# Editing a nanobody against a Fido domain-containing protein

Target sequence: MQLDTLVPVDQRPDADQLSAILDLCAWAHAEWIRIHPFANGNGRTARLWANSLALRYGLPPFIRLRPRPDNGYGDAGAKAMQGDWRPTAVVFQRLLDAFIEEH

Starting nanobody, numbered sequentially along the chain: EVQLVESGGGLVQAGGSLRLFCAASGFTFSNYMDAWLRQAPGKRREWVALIGPNGYTKYADSVKDRFTISRDNAKNTVSLQMNSLKPEDTAIYFCARFDVLAIALWGQGTQVTVSS

Nothing here is tested in the lab: all structures and binding effects are model predictions.

## N31Y

Q: In the binder's CDR1, N31 hydrogen-bonds to target W27 and E31. What does N31Y do?

A: Predicted binding is sharply reduced. The mutant has no reliable docked position, perhaps because tyrosine is too bulky for this polar spot.

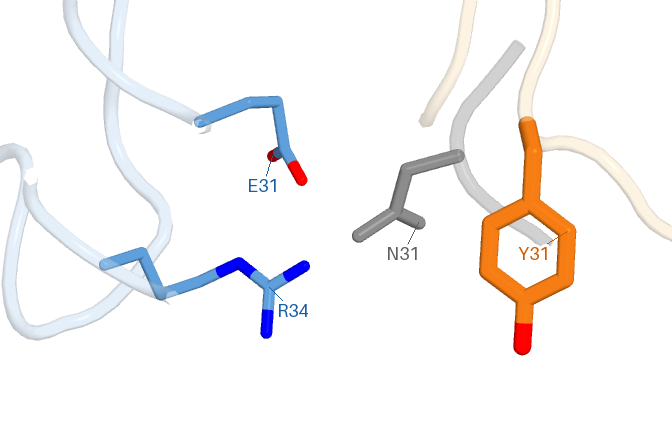
N31Y beside target E31 and R34, with the old side chain gray, the new orange and target residues blue. These views use one predicted model apiece and draw its polar contacts as dashes; the discussion ignores those that don't recur across predictions.

## K58S, I103L, A104G

Q: K58 in CDR2 hydrogen-bonds to target S19 and forms a salt bridge with D23. In CDR3, I103 rests on target L3, which A104 grazes. How does K58S with I103L and A104G fare?

A: It is expected to be a much weaker binder, and its placement is uncertain. Serine may be too short to replace lysine's bonds, though any edit could contribute.

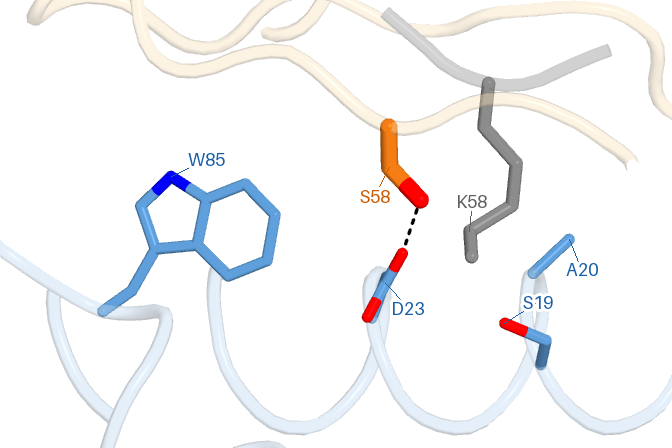
K58S with target S19, A20 and D23.

## Y56F, L105R

Q: CDR2's Y56 lies against target W85 and R86 and hydrogen-bonds to D23; CDR3's L105 skims target M1 and L3. What follows from Y56F and L105R?

A: Predicted binding is reduced. F56 keeps the packing but lacks the hydroxyl that bonds to target D23, while R105 finds no lasting partner. Either could be responsible.

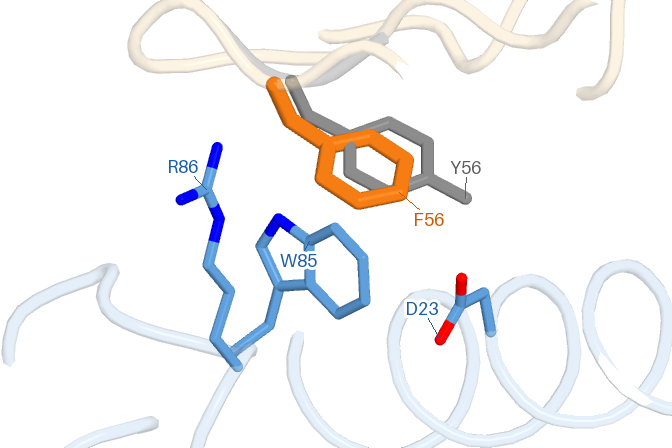
Y56F with target D23, W85 and R86.

## D99S, L101M, A104S

Q: In CDR3, D99 brushes target W27, L101 contacts target W32 and W49, and A104 is peripheral. Do D99S, L101M and A104S matter?

A: Predicted binding is essentially unchanged, and the starting design remains the running best. Both serines and M101 touch the target only lightly. New contact between binder V100 and target A28 may help offset the losses.

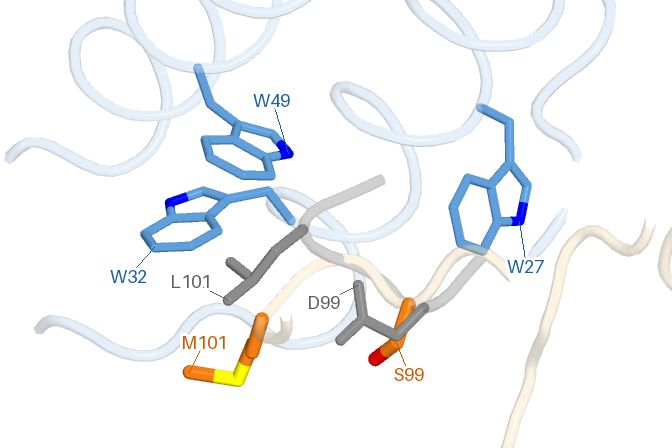
L101M and D99S with target W27, W32 and W49.

## N54D, V100W, A104V

Q: CDR2's N54 hydrogen-bonds to the backbone of target G83, V100 in CDR3 meets target E31 and I35, and A104 makes little contact. What about N54D, V100W and A104V?

A: Predicted binding is improved, making this mutant the running best. D54 forms a salt bridge with target R86, and W100 extends to target W27 and W32; V104 only grazes target Y57. Charge pairing and a broader ring are both plausible causes.

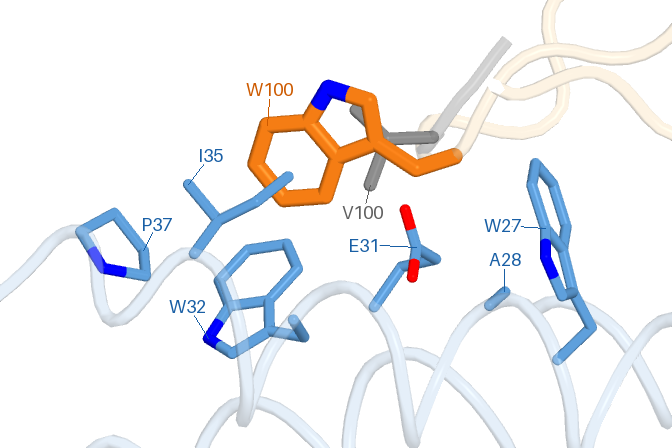
V100W with target W27, E31, W32 and I35.

## L50Y

Q: L50 in CDR2 now leans against target D23. What happens with L50Y?

A: The mutant is expected to bind about as well, and is not kept. Y50 touches target A20 and hydrogen-bonds to D23, but binder Y56 loses its own bond to D23, suggesting an even trade.

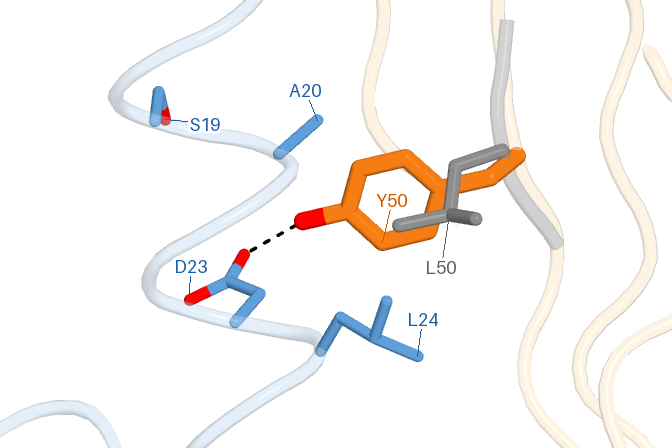
L50Y with target A20 and D23.

## N31P, D54Y

Q: Binder N31 hydrogen-bonds to target E31, and binder D54 pairs with target R86. How do N31P and D54Y change things?

A: A weaker binder is expected. Y54 bonds to the backbone of target G83, but neither the salt bridge nor the bond to target E31 survives. Either loss could explain the decline.

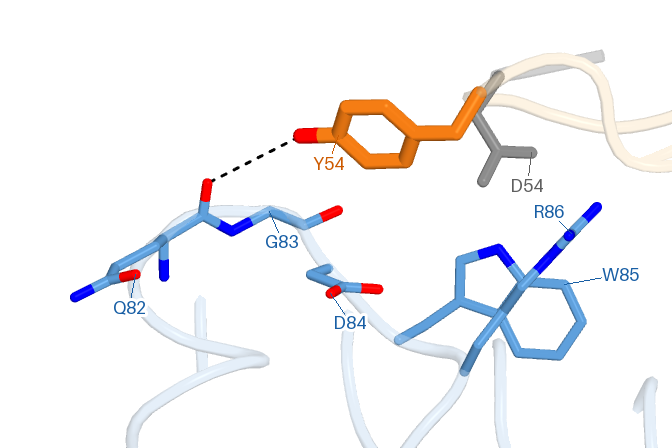
D54Y with target G83, W85 and R86.

## G52F, A102G

Q: G52 in CDR2 has no consistent contact, and A102 in CDR3 touches target L53. What comes of G52F and A102G?

A: This mutant is expected to be a stronger binder and becomes the running best. F52 settles against target D23, W27 and W85, while G102's backbone hydrogen-bonds to target R56. The ring probably fills empty space, though glycine's flexibility may also help.

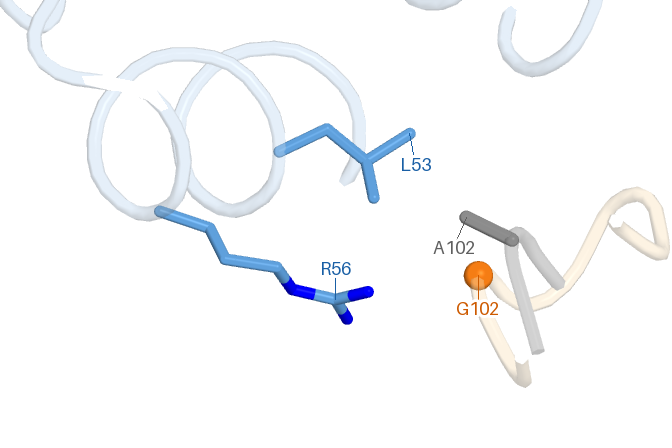
A102G with target L53 and R56.

## I103N

Q: CDR3's I103 now has no stable contact with the target. Does I103N make a difference?

A: Predicted binding stays about level, so the edit is dropped. N103 also finds no partner, which probably explains the tolerance.

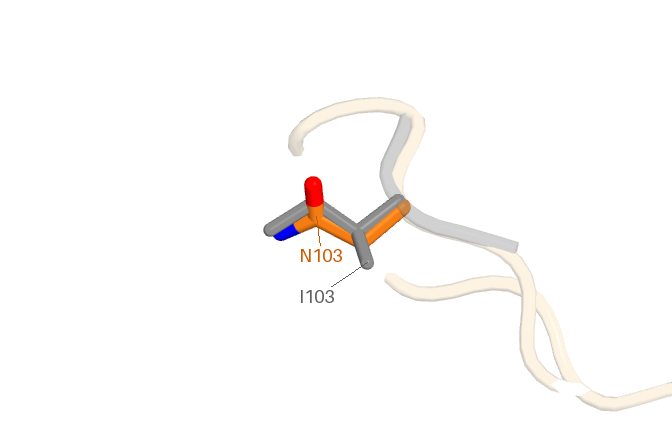
I103N, with no target residue close enough to draw.

## D54T, L101Y

Q: Binder D54 now hydrogen-bonds to target W85, and binder L101 sits against target W32. What is the effect of D54T and L101Y?

A: Predicted binding is greatly reduced. T54 loses touch with the target, and Y101 contacts target W49 instead of W32. The missing carboxylate, the larger ring or both may be responsible.

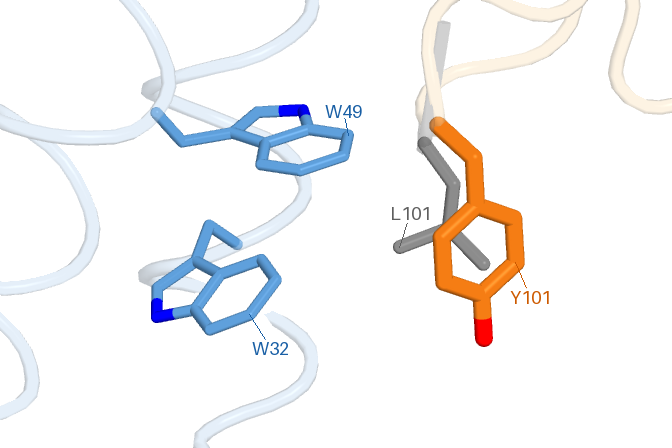
L101Y with target W32 and W49.

## G102Y

Q: Binder G102 bonds to target R56 through its backbone. How does G102Y compare?

A: Predicted binding is effectively unchanged, and glycine stays. Y102 reaches target L24, W49, L53 and R56 and hydrogen-bonds to D4 and Y57. Losses elsewhere, including binder N31's bond to target E31, may cancel these gains.

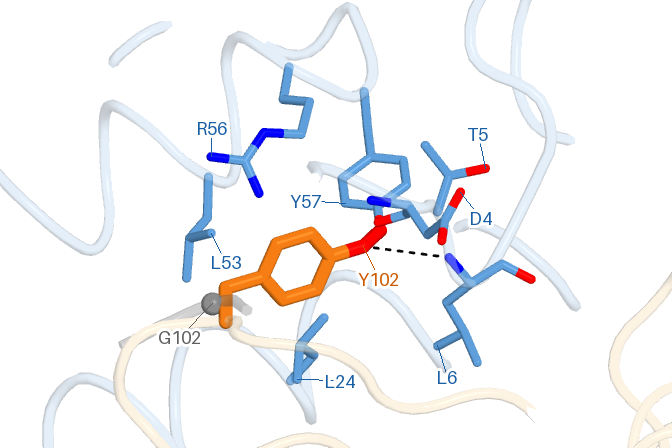
G102Y with target D4, L24, L53, R56 and Y57.

## F52L, K58I

Q: Binder F52 lies against target D23, W27 and W85, while binder K58 bonds to target S19 and D23. What do F52L and K58I do?

A: A far weaker binder is expected, with no dependable binding arrangement. Leucine offers less surface than phenylalanine, and isoleucine's side chain cannot hydrogen-bond; either might undermine CDR2's hold.

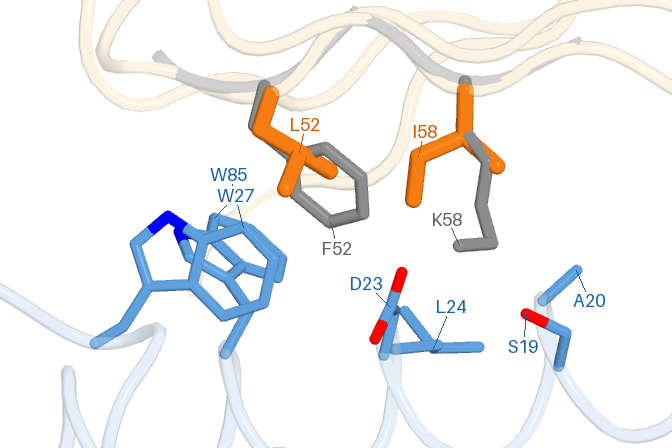
K58I and F52L, laid onto the earlier design's pose, with target S19, D23, W27 and W85.

## N31Y, F52Y, D99E

Q: Binder N31 bonds to target E31, while binder F52 and, faintly, D99 touch target W27. How does N31Y with F52Y and D99E fare?

A: Predicted binding is severely reduced, and the model cannot place the mutant with confidence. N31Y alone does the same to the starting design, so it may suffice here.

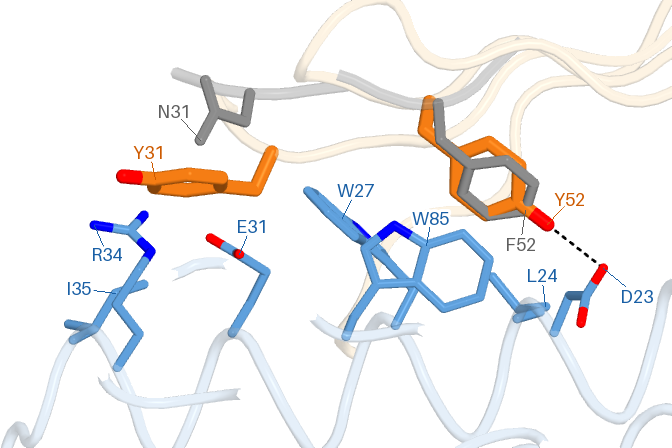
F52Y and N31Y with target D23, W27, E31 and W85.

## F52L, Y56E, W100Y

Q: Binder F52 and Y56 both meet target W85, and binder W100 spans target W27, E31, W32 and I35. What follows from F52L, Y56E and W100Y?

A: The result is expected to be a much weaker binder, and no trustworthy complex emerges. Each edit shrinks or removes an aromatic ring, so lost packing is likely, though no single edit can be blamed.

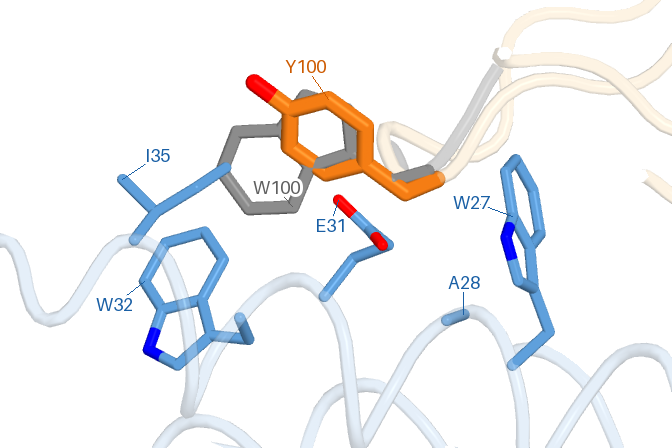
W100Y with target W27, E31, W32 and I35.

## Y56S

Q: Binder Y56 rests against target W85 and R86. What does Y56S alone do?

A: Predicted binding is strongly reduced. S56 scarcely reaches either residue, suggesting that a hydroxyl is not enough without the ring that stacks against these flat side chains.

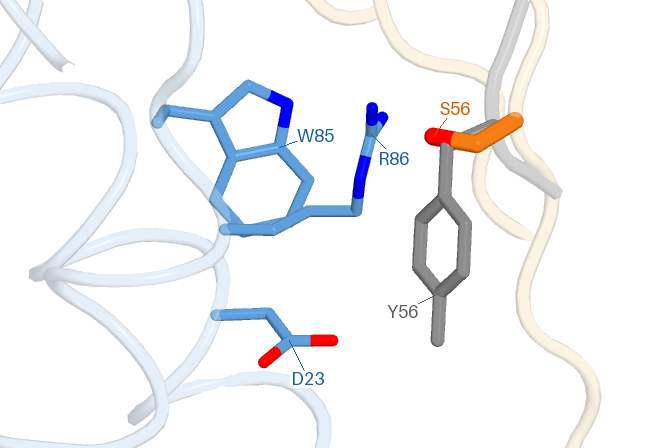
Y56S with target D23, W85 and R86.

## L101W, G102Y

Q: Binder L101 touches target W32, and binder G102 bonds to target R56. What happens with L101W and G102Y together?

A: Predicted binding is reduced. W101 still meets target W32, and Y102 contacts W49, L53, R56 and Y57. Since G102Y alone is neutral, tryptophan is the likely cause, although the contacts do not show why.

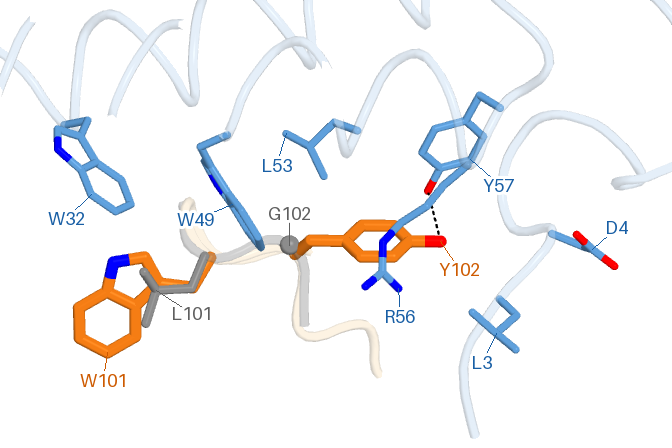
G102Y and L101W with target W32, W49, L53, R56 and Y57.

## K58N

Q: Binder K58 touches target A20, hydrogen-bonds to S19 and forms a salt bridge with D23. What is the effect of K58N?

A: Predicted binding is improved, and this mutant takes over as the running best. N58 hydrogen-bonds to both target S19 and D23. A compact amide may serve both partners with less flexibility to lose than lysine, so positive charge appears dispensable.

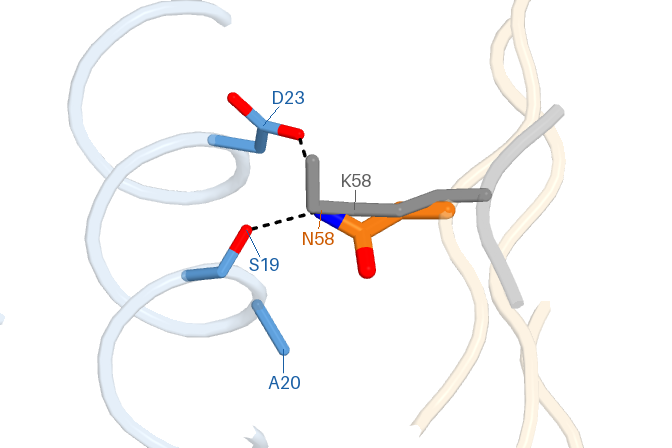
K58N with target S19, A20 and D23.

## F52Y, D99M

Q: Binder F52 contacts target D23, W27 and W85, and binder D99 just brushes W27. How do F52Y and D99M fare?

A: A substantially weaker binder is expected. Y52 keeps its packing and bonds to the backbone of target L24, but binder N58 loses its bond to target D23. The added hydroxyl may shift CDR2, though M99, still marginal to the interface, could contribute.

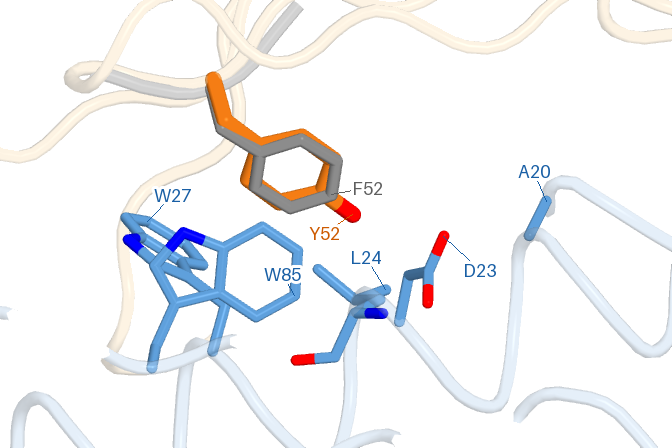
F52Y with target D23, L24, W27 and W85.

## What this target wants

The best design overall carries G52F, N54D, K58N, V100W, A102G and A104V. Its interface is confidently modelled, and it is expected to be a much stronger binder than the starting design.

Final sequence: EVQLVESGGGLVQAGGSLRLFCAASGFTFSNYMDAWLRQAPGKRREWVALIFPDGYTNYADSVKDRFTISRDNAKNTVSLQMNSLKPEDTAIYFCARFDWLGIVLWGQGTQVTVSS

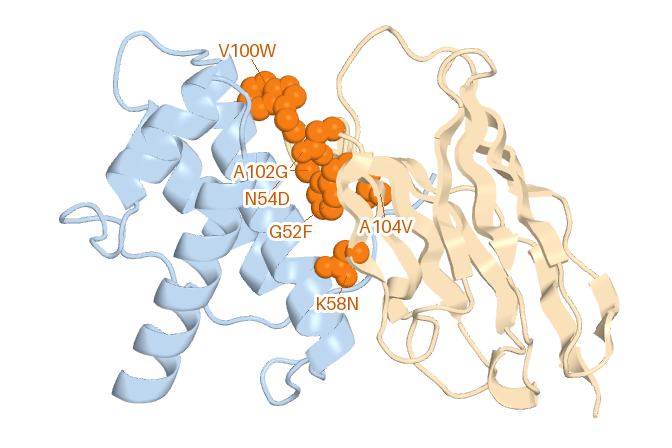
The final complex, with the target pale blue, the binder pale orange and side chains that differ from the start as orange spheres.

The predictions favor aromatic rings against the target's tryptophans: binder F52 against W27 and W85, Y56 against W85 and R86, and W100 against W32 and I35. They also favor compact polar partners, with binder N58 bonding to target S19 and D23, and binder D54 near target W85 and R86. Support is most direct for Y56 and N58, where single edits isolate the effect.

The binder's framework contributes too, with W47 against target Q17 and A20, although it is never varied. Binder positions 50, 102 and 103 tolerate some change, but extra contacts alone do not ensure better predicted binding.

In the binder, the predictions argue against tyrosine at 31 and serine at 56. Less certainly, since these come with other edits, they disfavor large rings at 101, leucine or tyrosine at 52, threonine or tyrosine at 54, and serine or isoleucine at 58.